# Antibody side chains against a DUF3775 domain-containing protein

An acidic surface poses a chemical problem: burying a carboxylate costs it its water, and a binder must repay that cost with hydrogen bonds or opposite charge while also fitting the nonpolar groups nearby. The DUF3775 domain-containing protein from Ectothiorhodospiraceae presented such a site, with glutamates, leucines, prolines and tryptophans spread over helices and loops. The binder was an antibody Fv.

Target sequence: MLQISPNLVCWFISHVREFHAQEDVMLPDEPDHQNETWIDEALEEHADNVVYLELKNTVEELEPELQANMVALMWLGRGDYSEDEWDLALEEAKSNWTPRTADYLLATPMGADYLAEGLAMLGHSCEDD

Starting Fv: VH: QVQLVQSGSELKKPGASVKVSCKASGYTFTSHNIHWVRQAPGQGLEWMGWIFTKFAIPTYADDFKGRFVFSLDTSVSTAYLQISSLKAEDTAVYYCARRDSKTLALDYWGQGTLVTVSS VL: DIVMTQSPLSLPVTPGEPASISCKSSQSYVDPDSGIDYIAWYLQKPGQSPQLLIYWASTRYSGVPDRFSGSGSGTDFTLKISRVEAEDVGVYYCKQSLFDNAFGQGTKLEIK

This is the structural model for those sequences.
């Protein structure tokens, strides 16, 4: 069962889309949750970007289990797991958790779309009004 | 200087409600989450859950889903624990504690609030 | 759910002697990058709130005397006091902080 508030995920989705839409943001095609060199290369030049910092700080303020919920949700939407495999995806995300989880989420190029799809698979949607 | 100052002790009858306050000072309130910990008389520490202060979103340990409600008022840097339908077994000291986001440890604690439920 | 099991539950110690407290976790979650165990140790002195002693299993919190040391990894953790002083009396708790946020049962340290 999804433990993180869907409204919080929707907030994150909209802000990641804003960050990725900035012209000087370049993201690699091959994200890896545990490869911090890849994360560093993807995000190195954004240390003073206001949207990046707000997103990073918000995710890092979440308890680790909720950060793992976001990763599992993204993996669901990416197609690595079906909706019947939520508990398996969540346990794998917990086992692979690092203090760089916010950066992994932010550096994943399709991350917002994966999160939105994962929410939809679990019966939630991001409503605008 | 970081401080968490809790409201005073409470004496209640079964079936009543209580609201414990935890006022934070010396840091930006929404930069750290607040955890709640219970200690019944002569017993150990029992983690109750936490509240995400940036968005006022609570998470409860399984045993505390129901009659226990975490809330906050960011305008006065205060977290609240409300307990409804009080039972004698709710008699305990209730602590608020600040979580450090890097170490994940509870680095500052309130002084505790004794809630006594007596028929 | 993670269960933290402490031993002993009561620890009478002669002043100046060492003390050792064991904490065992039913499950291990270790940061795969750094190998950090998110285990903390707290001391609750008589009539006081708990106070943080150790985080990340082995790192002393600011202001904690160096006679306190933490060790261990995976599922087995230890708090040691090299020379117990009278002010060290109280109940010691270990706590897992990464997932499930469980406290151990507490170990009451007393001076004989």
């Amino acid at each position: 069962m999804l433990q993180i508030s869907p409204n919080l995920v929707c907030w994150f989705i909209s802000h990641v889309r804003e960050f990725h839409a900035q012209e000087d943001v370049m993201l690699p095609d091959e994200p890896d949750h545990q490869n911090e060199t890849w994360i560093d290369e993807a995000l190195e030049e954004h240390a003073d970007n206001v949207v990046y910092l707000e997103l990073k700080n918000t995710v890092e303020e979440l308890e680790p289990e909720l950060q793992a919920n976001m990763v599992a949700l993204m993996w669901l939407g990416r197609g690595d797991y079906s909706e019947d495999e939520w508990d398996l995806a969540l346990e794998e995300a917990k086992s692979n958790w690092t203090p760089r989880t916010a950066d992994y989420l932010l550096a994943t190029p399709m991350g917002a779309d994966y999160l939105a799809e994962g929410l939809a698979m679990l019966g939630h949607s991001c409503e605008d009004d | 200087q970081v401080q968490l100052v809790q409201s005073g002790s409470e004496l209640k009858k079964p079936g009543a409600s209580v609201k414990v306050s935890c006022k934070a000072s010396g840091y930006t309130f929404t930069s750290h989450n607040i955890h709640w910990v219970r200690q019944a008389p002569g017993q150990g520490l029992e983690w109750m859950g936490w509240i995400f202060t940036k968005f006022a979103i609570p998470t409860y340990a399984d045993d505390f889903k129901g009659r226990f409600v975490f809330s906050l008022d960011t305008s006065v840097s205060t977290a609240y624990l409300q307990i409804s339908s009080l039972k004698a077994e709710d008699t305990a000291v209730y602590y608020c504690a600040r979580r450090d986001s890097k170490t994940l440890a509870l680095d500052y604690w309130g002084q505790g609030t004794l809630v006594t439920v007596s028929s | 759910d993670i269960v933290m099991t402490q031993s002993p539950l009561s620890l009478p110690v002669t002043p100046g002697e060492p003390a050792s407290i064991s904490c065992k976790s039913s499950q291990s979650y270790v940061d795969p990058d750094s190998g950090i165990d998110y285990i903390a140790w707290y001391l609750q002195k008589p009539g006081q709130s708990p106070q943080l002693l150790i985080y990340w299993a082995s790192t002393r919190y600011s202001g904690v005397p160096d006679r306190f040391s933490g060790s261990g990894s995976g599922t087995d953790f230890t708090l040691k006091i090299s020379r117990v002083e009278a002010e060290d009396v109280g109940v010691y708790y270990c706590k897992q902080s990464l997932f499930d946020n469980a406290f151990g049962q507490g170990t009451k340290l007393e001076i004989k």

All structures came from modelling, and all effects on binding were predicted from those models, not measured. Numbering runs sequentially along each chain and follows no antibody scheme. Each step was made on, and compared with, the best design so far, called the template.

## Step 1: heavy-chain F52L + T59V

These CDR-H2 replacements gave a predicted loss. Heavy-chain F52 had packed against target L8, E61 and L62, whereas leucine reached only L62. Heavy-chain T59 had grazed target L66, and valine made no lasting contact. Losing the broad aromatic face was the likelier cause, though the pair was not separated.

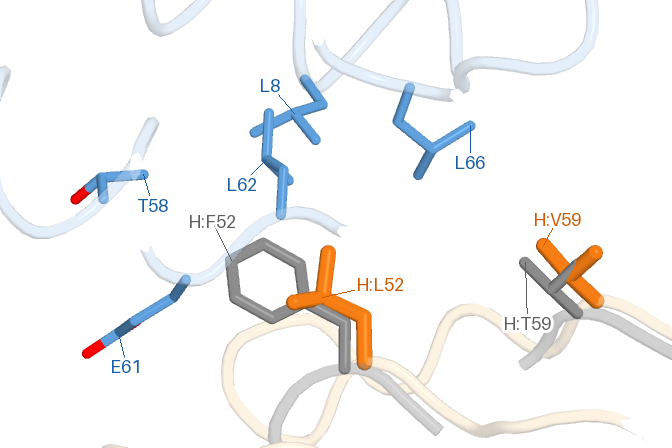
Heavy-chain F52L + T59V near target L8, E61, L62 and L66, with old side chains gray, new ones orange and target residues blue. Here and below, any dashes link polar atoms that lie close in one sampled model; the text goes by what most predictions agree on, which may be fewer bonds.

## Step 2: heavy-chain T30S + F55A + light-chain P32L

Predicted affinity was far lower, and the complex could not be modelled with confidence. In the template, heavy-chain F55 of CDR-H2 covered target L8, W11 and T58, a helical patch that alanine would be too small to fill. Light-chain P32 of CDR-L1 lay against target Q34 and T98, while heavy-chain T30 only brushed target E61. Any of the replacements could have contributed.

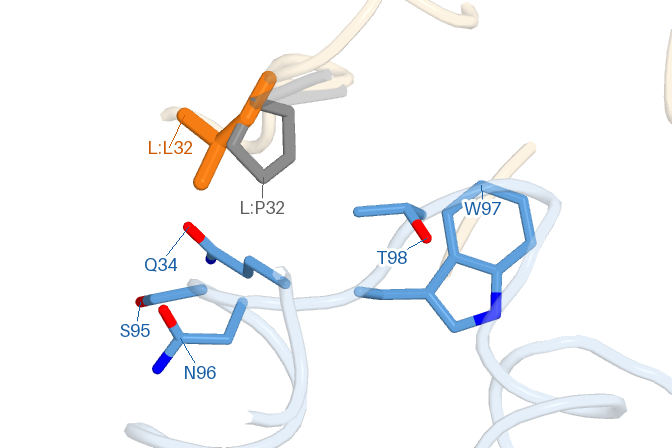
Light-chain P32L with target Q34, N96, W97 and T98.

## Step 3: heavy-chain F55W + light-chain P32S

This pair was predicted to bind better and became the template. Heavy-chain W55 kept target L8 and W11 and exchanged T58 for N7, its larger ring plausibly suiting the nonpolar patch. Light-chain S32 gave up the proline's packing and made no stable contact. Nearby, heavy-chain K54 gained a salt bridge with target E61, while heavy-chain F52 lost L8. Neither replacement could be credited alone.

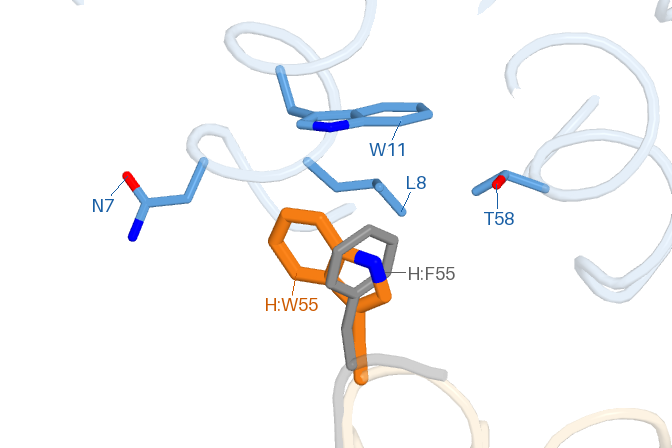
Heavy-chain F55W with target N7, L8, W11 and T58.

## Step 4: heavy-chain F52G + S101D + light-chain L98M

The result was a large predicted loss, with no reliable binding geometry. Glycine removed the heavy-chain ring that had rested on target E61 and L62. In CDR-H3, aspartate put a negative charge where serine had grazed target E60. In CDR-L3, methionine replaced a leucine packed against target P64 and W97. Lost packing and charge repulsion were both plausible causes.

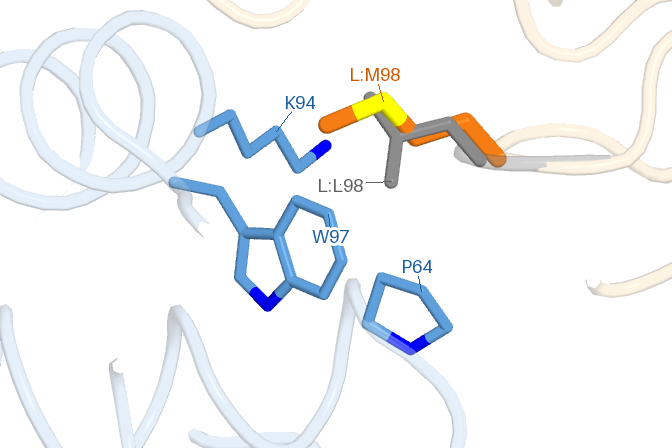
Light-chain L98M with target P64, K94 and W97.

## Step 5: light-chain Y29R

Predicted affinity was higher, and this CDR-L1 replacement was carried forward. Tyrosine had hydrogen-bonded to target E91 and packed against K94, both on a helix. Arginine kept the packing and formed a salt bridge with E91, apparently outweighing its closeness to the positive K94. Light-chain S32 also gained a hydrogen bond to the backbone of target N96, and heavy-chain F52 regained target L8.

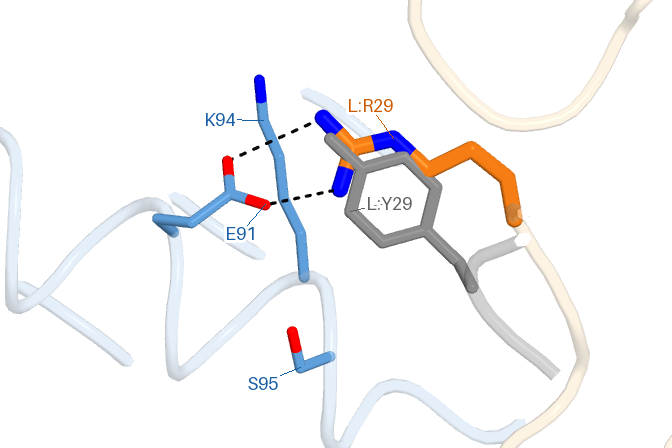
Light-chain Y29R with target E91, K94 and S95.

## Step 6: light-chain L98V

The variant was expected to be a much weaker binder. Valine still touched target P64 and W97, as leucine had, so the local contacts did not explain the size of the loss. However, light-chain S32 lost its hydrogen bonds to the backbone of target N96 and W97. The shorter, β-branched side chain may have altered how the light chain sat against this region.

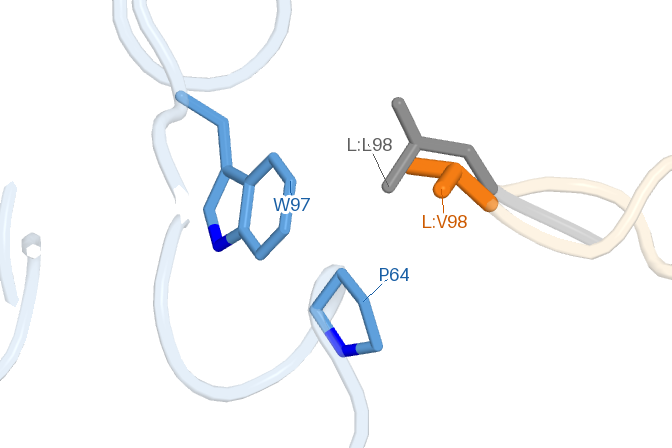
Light-chain L98V with target P64 and W97.

## Step 7: heavy-chain F52Y + A105V + L106D

Together these gave a predicted gain and formed the new template. Heavy-chain Y52 kept its ring against target E61 and L62, lost L8, and added hydrogen bonds to E61 and the backbone of T58. Tyrosine seemed suited to this partly polar surface. Heavy-chain positions 105 and 106, in CDR-H3, made no lasting target contact before or after, but may have acted through loop shape. Target E63 gained a hydrogen bond from light-chain N101 and lost one from heavy-chain N33.

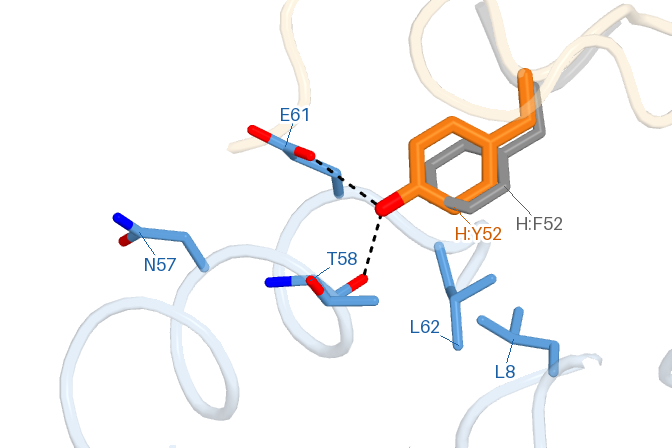
Heavy-chain F52Y with target L8, T58, E61 and L62.

## Step 8: heavy-chain Y52D + I57Y + light-chain D31S

This design was predicted to bind worse. Heavy-chain D52 kept none of the tyrosine's contacts, and the Fv shifted on the target. Heavy-chain I57 of CDR-H2 had packed against target S5 and L8; tyrosine instead lay along Q3 to P6 and bonded to the backbone of L2. Light-chain S31 lost the aspartate's contact with target P99. The new contacts apparently did not compensate for hydrogen bonds lost at target E61 and E63.

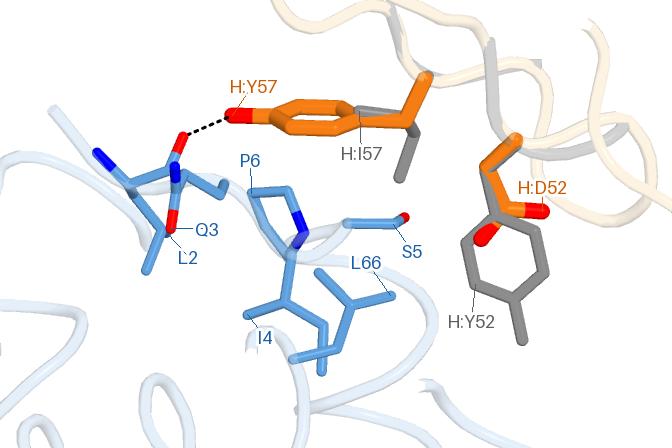
Heavy-chain I57Y + Y52D with target L2 to P6 and L66, the old binder laid onto the new pose.

## Step 9: heavy-chain W50I

A large predicted loss followed this single CDR-H2 replacement. Tryptophan had spanned target L62, E63 and L66, while isoleucine touched only E63. Heavy-chain Y52 picked up target E63 and L66 but lost its bond to T58, and heavy-chain H35 lost its bond to E63. The broad indole probably both covered the leucines and kept its polar neighbors in place.

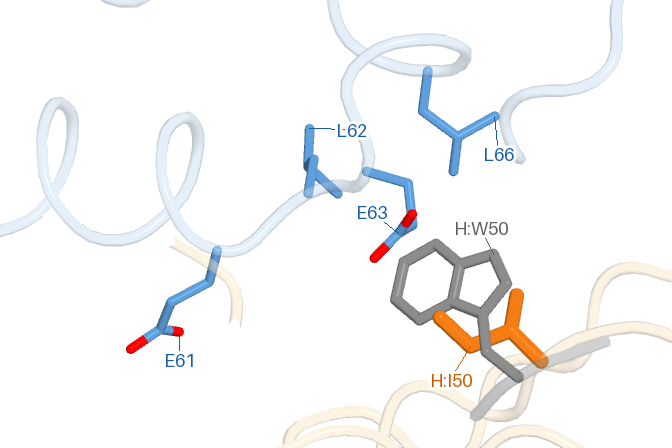
Heavy-chain W50I with target E61, L62, E63 and L66.

## Step 10: heavy-chain Y52W + light-chain R29K + S32N

Predicted affinity was lower. Heavy-chain W52 packed more widely than tyrosine and still bonded to target E61, but lost the bond to the T58 backbone. Light-chain K29 kept the salt bridge with target E91 without packing on K94. Light-chain N32 merely skimmed target W97 to P99, losing serine's backbone hydrogen bonds. Similar side chains thus did not preserve the same polar contacts.

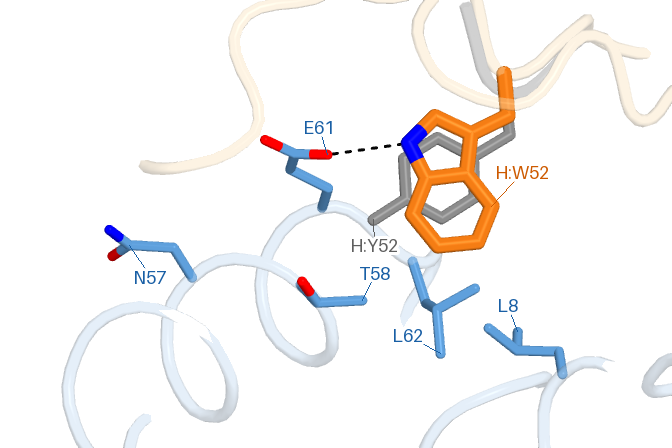
Heavy-chain Y52W with target L8, T58, E61 and L62.

## Step 11: heavy-chain N33D + light-chain S97K

The pair was predicted to bind far worse, and no dependable model of the complex emerged. Heavy-chain N33 of CDR-H1 had hydrogen-bonded to the backbone of target E61. Aspartate lacks the amide donor and would bring negative charge close to E61 and E63. Lysine may also have been too bulky for CDR-L3, where light-chain S97 had only just reached target E63.

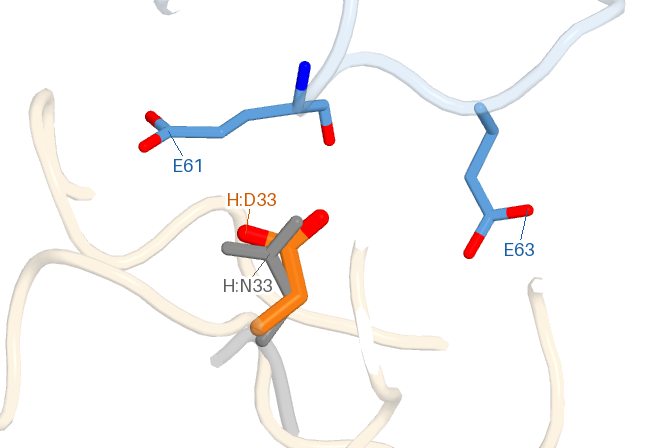
Heavy-chain N33D with target E61 and E63.

## Step 12: light-chain S97P

Predicted affinity was essentially unchanged, and the template was kept. Proline lost the serine's marginal contact with target E63, which suggested that this contact contributed little.

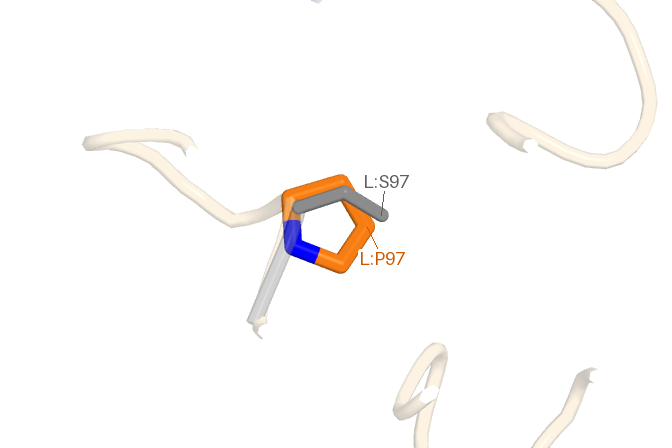
Light-chain S97P, with no target residue close enough to be drawn.

## Step 13: light-chain D33I + Y38G

These CDR-L1 replacements brought neither a clear predicted gain nor a loss, and were not retained. Light-chain D33 had grazed target T98, and isoleucine packed against Q34 and T98. Glycine gave up the contact of light-chain Y38 with target W97. Either the effects cancelled or both were small.

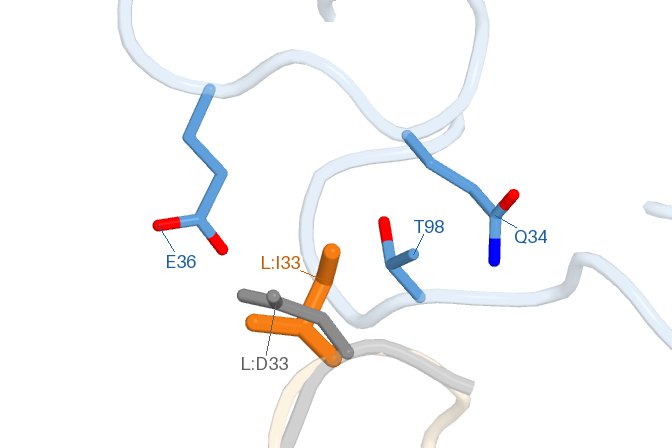
Light-chain D33I with target Q34, E36 and T98.

## Step 14: heavy-chain W55F + V105A + light-chain S32P

Restoring these starting residues gave a design expected to be a weaker binder. Heavy-chain F55 still covered target L8 and W11 and added T58, while heavy-chain A105, like valine, made no stable contact. Light-chain P32, lacking both a hydroxyl and a backbone NH, lost serine's bonds to target N96 and W97. That offered the clearest explanation, although heavy-chain H35 also lost its bond to target E63.

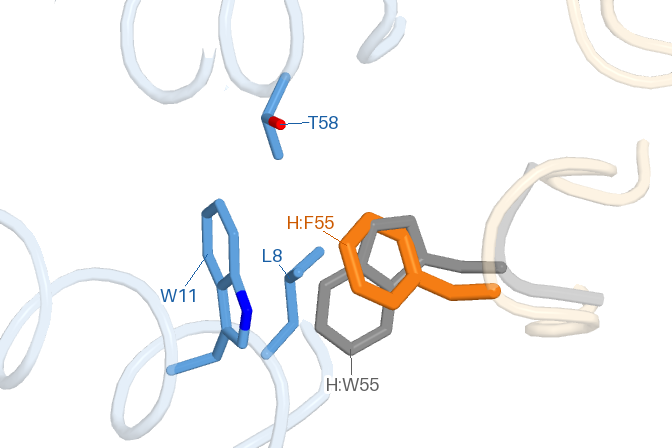
Heavy-chain W55F with target L8, W11 and T58.

## Step 15: light-chain D31E

The variant was predicted to bind about as well as the template, which stayed in place. The longer CDR-L1 side chain extended its packing from target P99 to W97 and T98. Meanwhile, heavy-chain H35 and light-chain N101 lost their bonds to target E63, and light-chain S32 lost a backbone bond to W97, perhaps offsetting the extra packing.

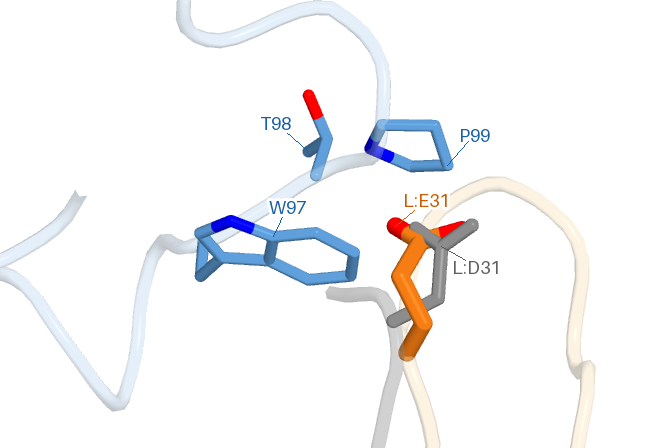
Light-chain D31E with target W97, T98 and P99.

## Step 16: heavy-chain K54Y + S101G + light-chain L98N

Predicted affinity fell sharply, and the binding geometry was uncertain. Tyrosine could not reproduce the salt bridge of heavy-chain K54 with target E61, and asparagine put a polar group where light-chain L98 had met target P64 and W97. Heavy-chain S101 had only brushed target E60 and E61. The individual costs were unresolved.

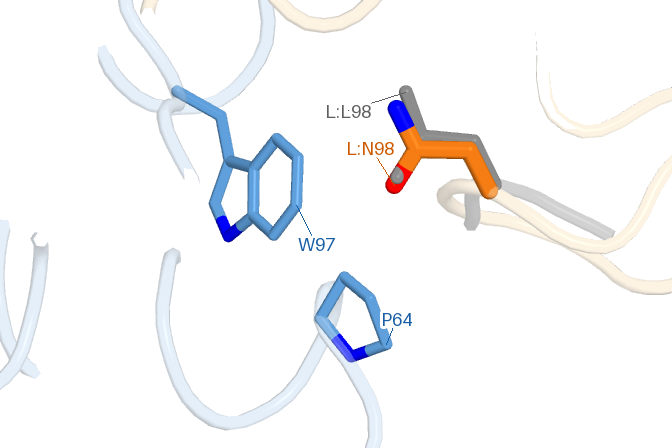
Light-chain L98N with target P64 and W97, the variant laid onto the earlier design's pose.

## Step 17: light-chain D33R

Reversing this charge left predicted binding about level, so the template stood. Aspartate had lightly touched target T98, whereas arginine bonded to the backbone of Q34 and packed against E36. No salt bridge formed, and contacts at this edge of the site apparently added little.

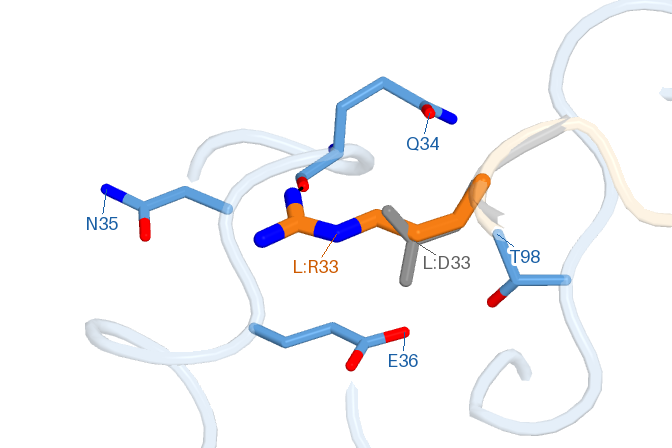
Light-chain D33R with target Q34, E36 and T98.

## What the predictions favor

The best design was the template from step 7, carrying heavy-chain F52Y + F55W + A105V + L106D and light-chain Y29R + P32S. It was predicted to bind far better than the starting Fv, with a confidently modelled interface.

Final Fv: VH: QVQLVQSGSELKKPGASVKVSCKASGYTFTSHNIHWVRQAPGQGLEWMGWIYTKWAIPTYADDFKGRFVFSLDTSVSTAYLQISSLKAEDTAVYYCARRDSKTLVDDYWGQGTLVTVSS VL: DIVMTQSPLSLPVTPGEPASISCKSSQSRVDSDSGIDYIAWYLQKPGQSPQLLIYWASTRYSGVPDRFSGSGSGTDFTLKISRVEAEDVGVYYCKQSLFDNAFGQGTKLEIK

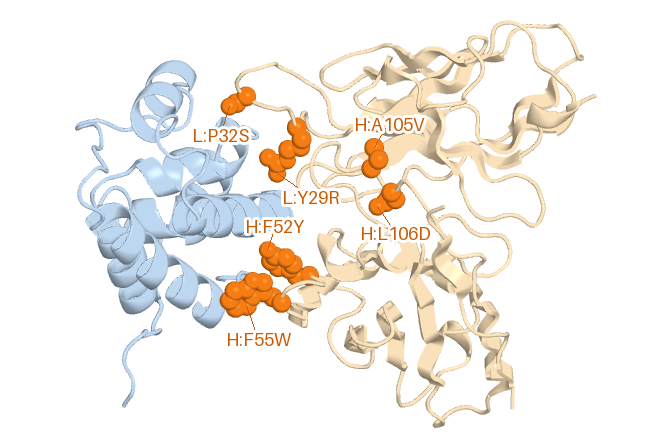
The final complex, with the target pale blue, the binder pale orange and side chains that differ from the start as orange spheres.

At target E61 and E63, the predictions favored hydrogen-bond donors and positive charge: heavy-chain N33, H35, K54 and R99, and light-chain N101. Beside them, they favored aromatic cover, with heavy-chain W50 over target L62 and L66, Y52 combining packing with hydrogen bonds, and W55 over L8 and W11. Of these rings, only W50 was tested alone.

On the light chain, the preferred residues were arginine at 29 facing target E91, serine at 32 against the N96 and W97 backbone, and leucine at 98 packing beside F99 on target P64 and W97. Light-chain positions 31 and 33 tolerated change, and 97 accepted proline.

The predictions argued most directly against shrinking heavy-chain W50 or light-chain L98. Less certainly, because the replacements came in groups, they argued against removing the rings at heavy-chain 52 and 55, giving up the hydrogen bonds of light-chain S32, or placing aspartate next to target E60, E61 and E63.